Q: The target is a DUF6166 domain-containing protein from Paraglaciecola, possibly just one domain of it: MKILLRKVEGANVALVKQDELSIPEILPTRYDLFQYRGGFSWGYKGSGVKNLGYAIAARMLEDEADISVTAMNLVENILSNLDGEREHTLSHATLKDAILQA

The starting design is a 75-residue minibinder: NSDHDRILQEIKIRFKEVMESEQEPETRAKKLLILLSILKELMEDDDTEEARQLYKIIKTAYRKQKEEEEEEEEQ

Predicted starting complex, target first:
Amino acid sequence: MKILLRKVEGANVALVKQDELSIPEILPTRYDLFQYRGGFSWGYKGSGVKNLGYAIAARMLEDEADISVTAMNLVENILSNLDGEREHTLSHATLKDAILQA
Amino acid sequence: NSDHDRILQEIKIRFKEVMESEQEPETRAKKLLILLSILKELMEDDDTEEARQLYKIIKTAYRKQKEEEEEEEEQ
Repeated sequence: MKILLRKVEGANVALVKQDELSIPEILPTRYDLFQYRGGFSWGYKGSGVKNLGYAIAARMLEDEADISVTAMNLVENILSNLDGEREHTLSHATLKDAILQA
Repeated sequence: NSDHDRILQEIKIRFKEVMESEQEPETRAKKLLILLSILKELMEDDDTEEARQLYKIIKTAYRKQKEEEEEEEEQ
């Protein structure tokens, strides 16, 4: 599984590619977990980056009790540190490492 | 290769479905942006003339939906 952070026609887009042979899918916004309508962002600390963190965490986890902590770890340890003006690909291993950092 | 051809055909099918459905310009634009994003990913892996031509077609439709969205906001 990989998360694709892309800039397409001036917009930020997040996709999920489950394996090398699958069609990339939209990463759904989790408005039920984090109520923000401003889309996804990366490269700073703010609501757009938290929105992305919750969406990624929800894709990786089944237990909602851990999602908020995991989302904040993703924001702090990887998403806020990315270059916000560039595209990125986040492997499953990279995401797990970011979650596990103290 | 055959995986790229399969994905390209899926994008064409989804594009037709998006353009044939009744939906708001904003909703259609979001769906078209997703297709452009998938196609861009495919082209980064295998940049073919067919993929480039499809991208231009979908991009034109996307820009038209953005124009319709702006016109509705003015009303």

Where do they meet?

A: Binder helix 2 lies across target strands and loops, covering a hydrophobic patch that includes V8, A11, V13 and L15 and forming salt bridges with target R6 and E87. Helix 1 touches target I23, and helix 3 surrounds target E9. All structures and outcomes here are model predictions, not experimental findings.

Q: Each trial is compared with the best design so far, the baseline. What does the binder mutation I38F do?

A: Predicted affinity holds about level, so the baseline stays. In helix 2, I38 rests against target I23 and P24, whereas phenylalanine meets E25, apparently an even trade.

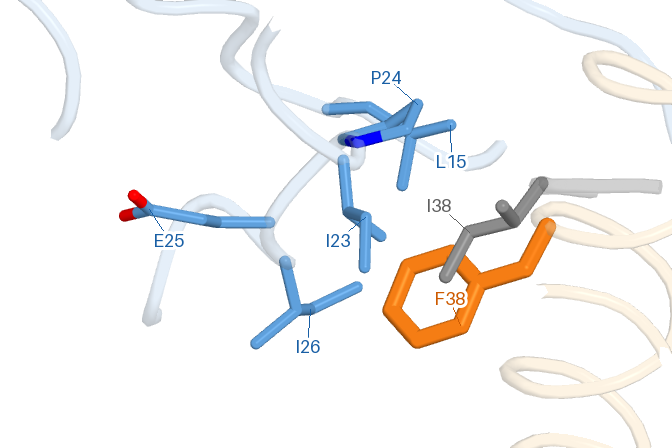
I38F is shown near target I23, P24 and E25, with the old side chain gray, the new one orange and target residues blue. The close-ups each come from a single predicted structure, whose polar contacts are dashed; some don't hold up in repeat predictions, and the text doesn't count them.

Q: What about Y62E, in helix 3?

A: It underperforms badly in silico. The tyrosine lies against target E9, and with glutamate the binder cannot be placed reliably. Losing the ring and bringing like charges together could both contribute.

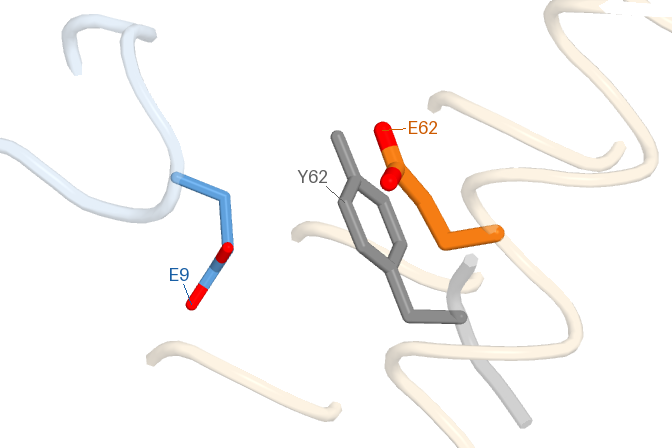
Y62E is shown with target E9.

Q: And K40H, in helix 2?

A: Predicted affinity falls. Lysine hydrogen-bonds to the target's K7 backbone and forms a salt bridge with E87. Histidine only grazes E87, probably because it is shorter and mostly uncharged.

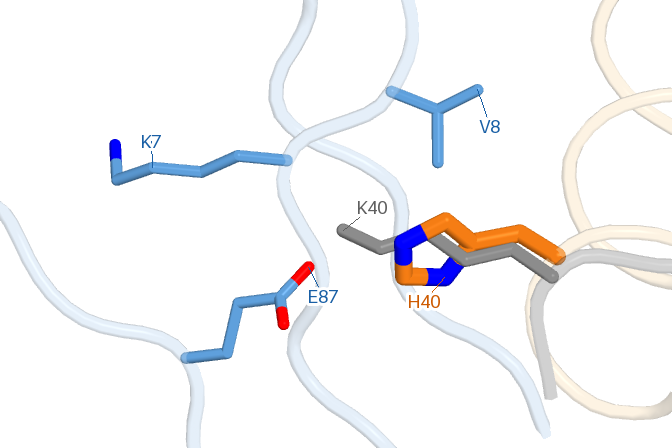
K40H is shown with target K7, V8 and E87.

Q: How does R14Y+Y55K fare?

A: This is expected to be a weaker binder. Position 14, in helix 1, has no lasting target contact either way. In helix 3, Y55 loses its hydrogen bond to target E9, and lysine does not replace it, although binder L33 now touches E9. That loss is the likelier cause, but the mutations are not separated.

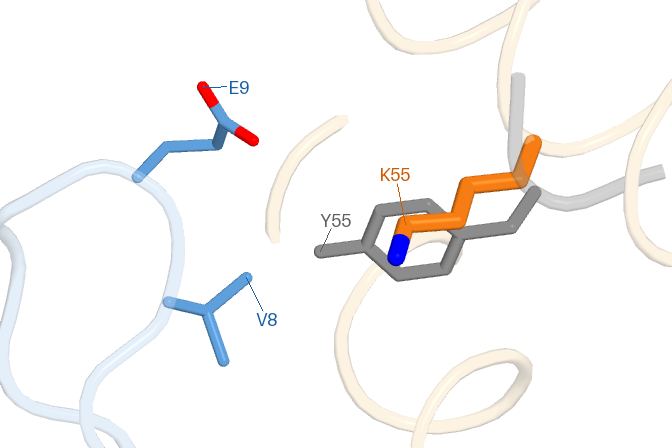
Y55K is shown with target V8 and E9.

Q: What happens with S37V+K59H?

A: Predicted affinity falls sharply. S37, in helix 2, sits against target L15, while K59, in helix 3, lies along target E9 and forms a salt bridge with it. The mutant has no dependable binding arrangement, which could reflect crowding by valine, the lost charge or both.

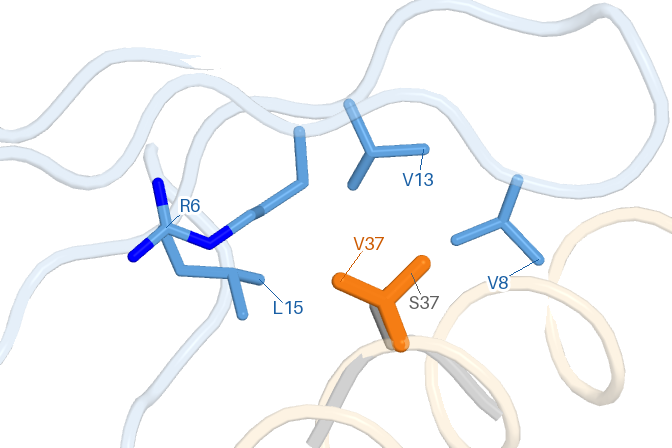
S37V is shown with target R6, V8, V13 and L15.

Q: And D3R, in helix 1?

A: It outperforms the baseline in silico and is carried forward. Aspartate only brushes target L21, whereas arginine lies against it and hydrogen-bonds to the E20 backbone. The longer reach seems to outweigh having the target's positive K17 nearby.

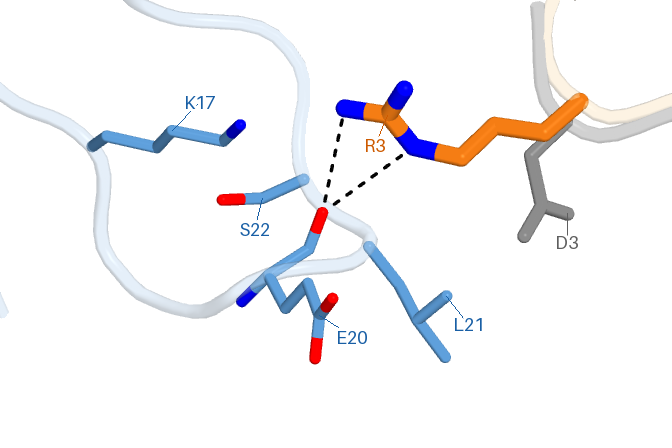
D3R is shown with target K17, E20, L21 and S22.

Q: What does Y62N do?

A: Predicted affinity falls. Asparagine gives up the ring's contact with target E9. Since a neutral replacement also loses ground, the tyrosine's packing probably matters in itself.

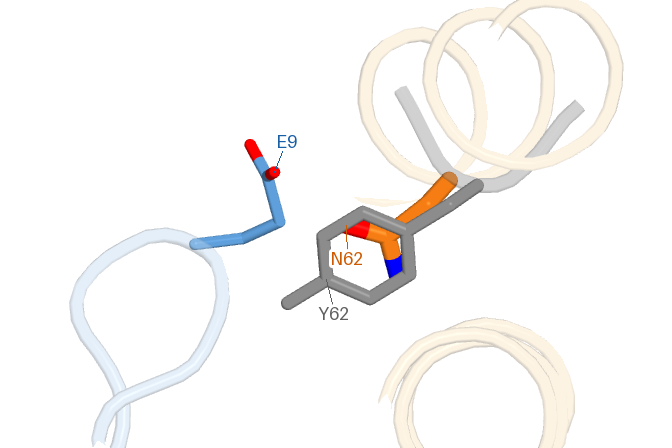
Y62N is shown with target E9.

Q: How about R14K?

A: The prediction hardly moves, and R14 stays. Neither side chain engages the target consistently, and the charge is preserved.

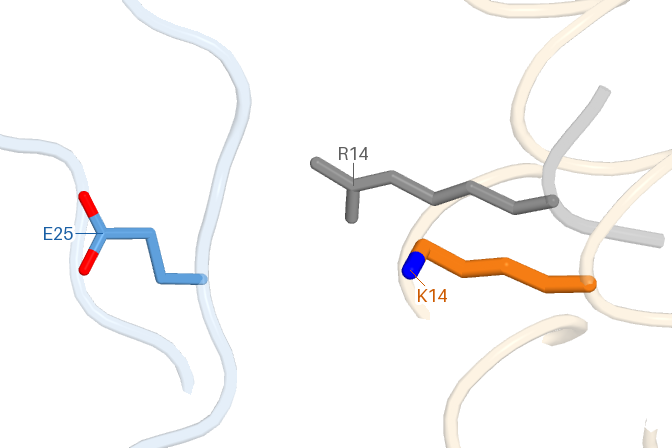
R14K is shown with target E25.

Q: And E10Y, in helix 1?

A: It is expected to bind about as well, and is not adopted. Tyrosine turns a glancing touch on target I23 into fuller packing, but the contacts do not explain why this brings no gain.

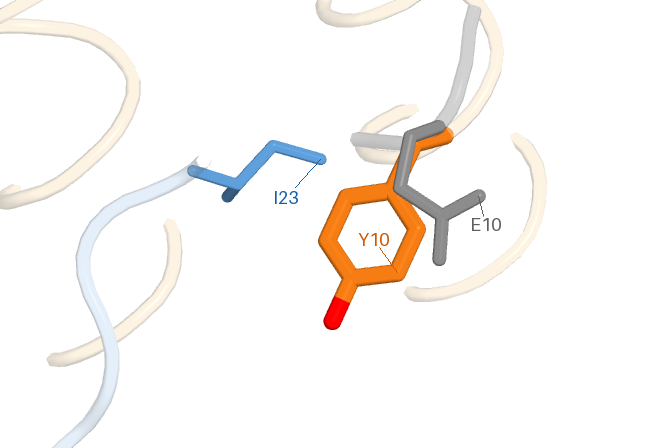
E10Y is shown with target I23.

Q: What comes of S37I?

A: A much weaker binder is expected. Serine fits against target L15, but with isoleucine the complex cannot be modelled with confidence. The space is probably too tight for a branched side chain, which would also fit S37V+K59H.

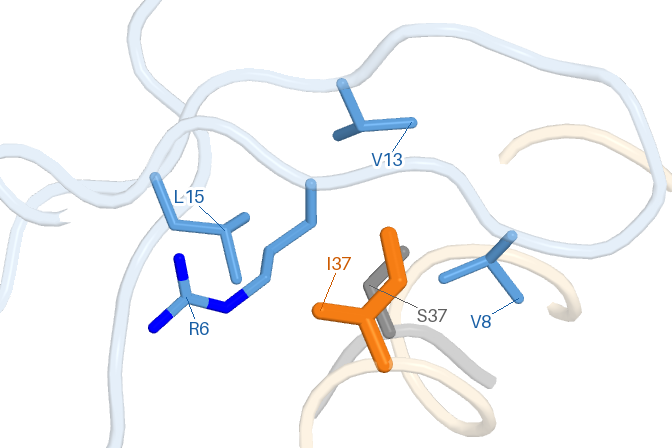
S37I is shown with target R6, V8, V13 and L15.

Q: And Q23E?

A: Predicted affinity is essentially unchanged, so the baseline stands. This binder loop position makes no persistent target contact with either residue.

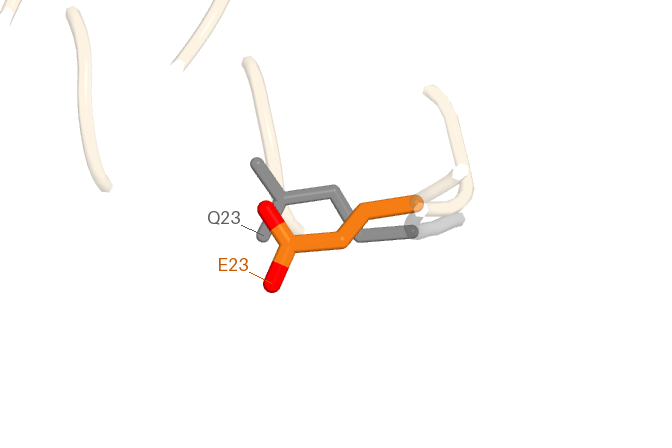
Q23E is shown with no target residue close enough to draw.

Q: How does Y55R do?

A: It underperforms by a wide margin in silico. The hydrogen bond to target E9 disappears and arginine finds no stable partner, though binder L33 again picks up contact with E9. As with lysine, an opposite charge seems no substitute for the way tyrosine positions its hydroxyl.

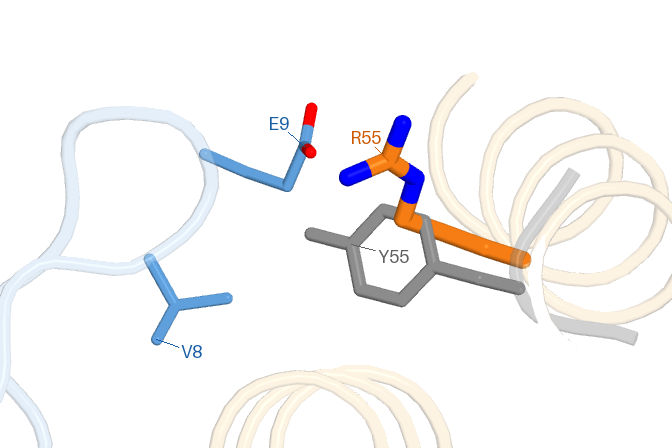
Y55R is shown with target V8 and E9.

Q: What about D45E+E70A?

A: Predicted affinity rises, and both mutations join D3R in the baseline. In helix 2, D45 scarcely reaches target K17, while the longer glutamate forms a salt bridge with it. Position 70, in helix 3, has no regular target contact before or after. The bridge is a plausible cause, but neither mutation is tested alone.

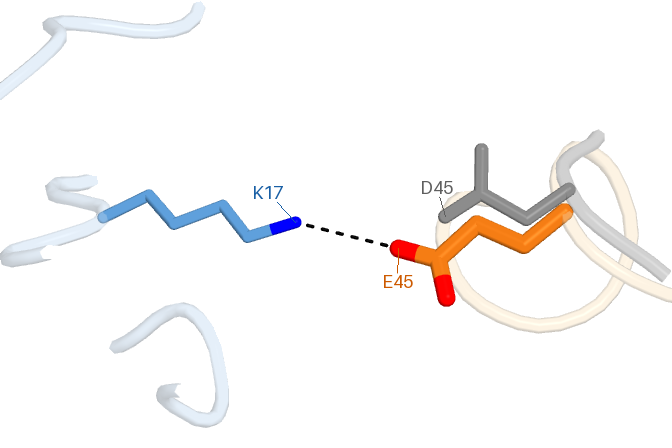
D45E is shown with target K17.

Q: And L33R+Y55E?

A: The pair is expected to bind far more weakly. L33, in helix 2, nestles among target V8, A11 and V13, and Y55 bonds to target E9. With both replaced, the binder's placement becomes uncertain. A charge in the hydrophobic patch or an acid beside E9 could each be responsible.

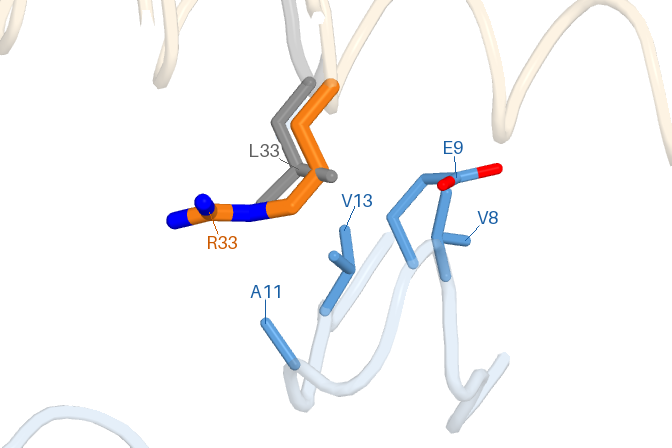
L33R is shown with target V8, E9, A11 and V13.

Q: What does S37A do?

A: It outperforms the baseline in silico and is kept. Alanine retains serine's contact with target L15 and adds V13. Dropping the hydroxyl while staying small probably suits this tight, nonpolar spot.

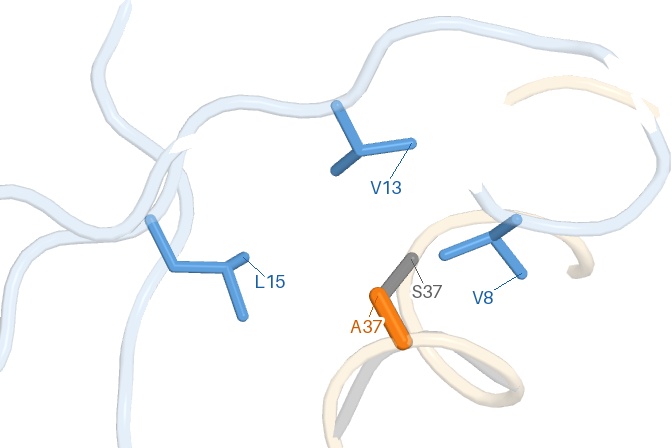
S37A is shown with target V8, V13 and L15.

Q: How does N1S+K40R fare?

A: It roughly ties in silico, and neither mutation is kept. Binder position 1, in a loop, has no settled target contact either way. R40 preserves lysine's links to the target's K7 backbone and E87, but comes close to the target's positive R6.

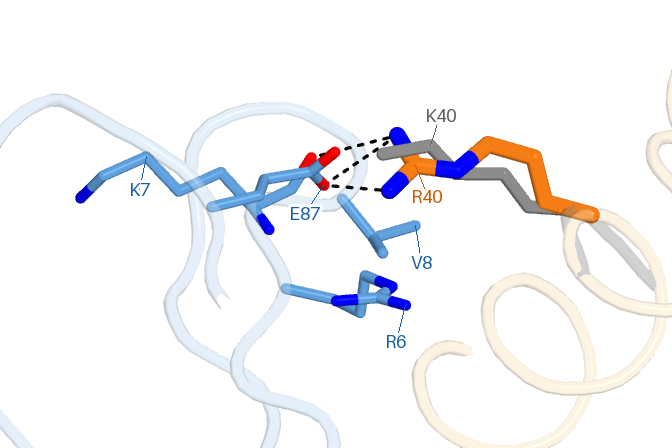
K40R, from N1S+K40R, is shown with target R6, K7 and E87.

Q: And K40R alone?

A: Predicted affinity again stays level, so K40 remains. Arginine makes the same links, with the same like charge nearby. Elsewhere, binder I38 gains contact with target I23, and binder E44 is no longer close to target E87, with no evident net benefit.

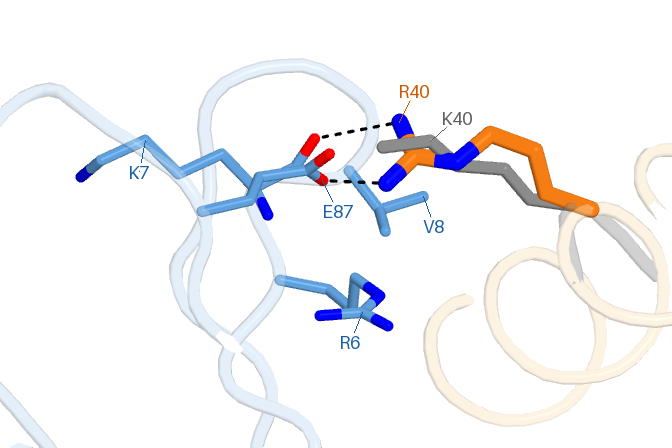
K40R is shown with target R6, K7 and E87.

Q: Which design is best overall?

A: The one carrying D3R+S37A+D45E+E70A: NSRHDRILQEIKIRFKEVMESEQEPETRAKKLLILLAILKELMEEDDTEEARQLYKIIKTAYRKQKEEEAEEEEQ

It is expected to be a much stronger binder than the start, and its interface is modelled with confidence. In this complex, binder R3 hydrogen-bonds to the backbone of target L21 and S22 instead of E20. The bridge from binder E45 to target K17 is not among the final contacts, so that explanation remains tentative.

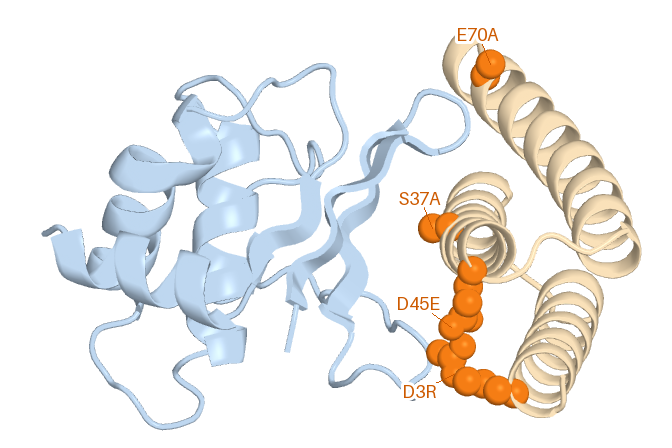
The whole final complex is shown with the target pale blue, the binder pale orange and side chains that differ from the start as orange spheres.

Q: What does this target want from a binder?

A: The predictions favor a nonpolar center on helix 2, with L33 against target V8, A11 and V13, and a small alanine at 37 against V13 and L15. Binder I7, I34 and I38 extend the packing to target I23, I26 and P24, and binder E41 pairs with target R6, though of these only position 38 is varied.

Around that center, they favor a long positive side chain at 40, lysine or arginine, for the target's K7 backbone and E87, and an arginine at 3 that reaches the loop around target L21. Target E9 is best served by tyrosines at 55 and 62, alongside binder K59. Glutamate at 45 may also help.

They disfavor branched bulk at 37, histidine at 40, and trading either tyrosine for the charged or small polar residues tried, even when the new charge looks complementary. A charge at 33 is suspect too, although it appears only together with another mutation.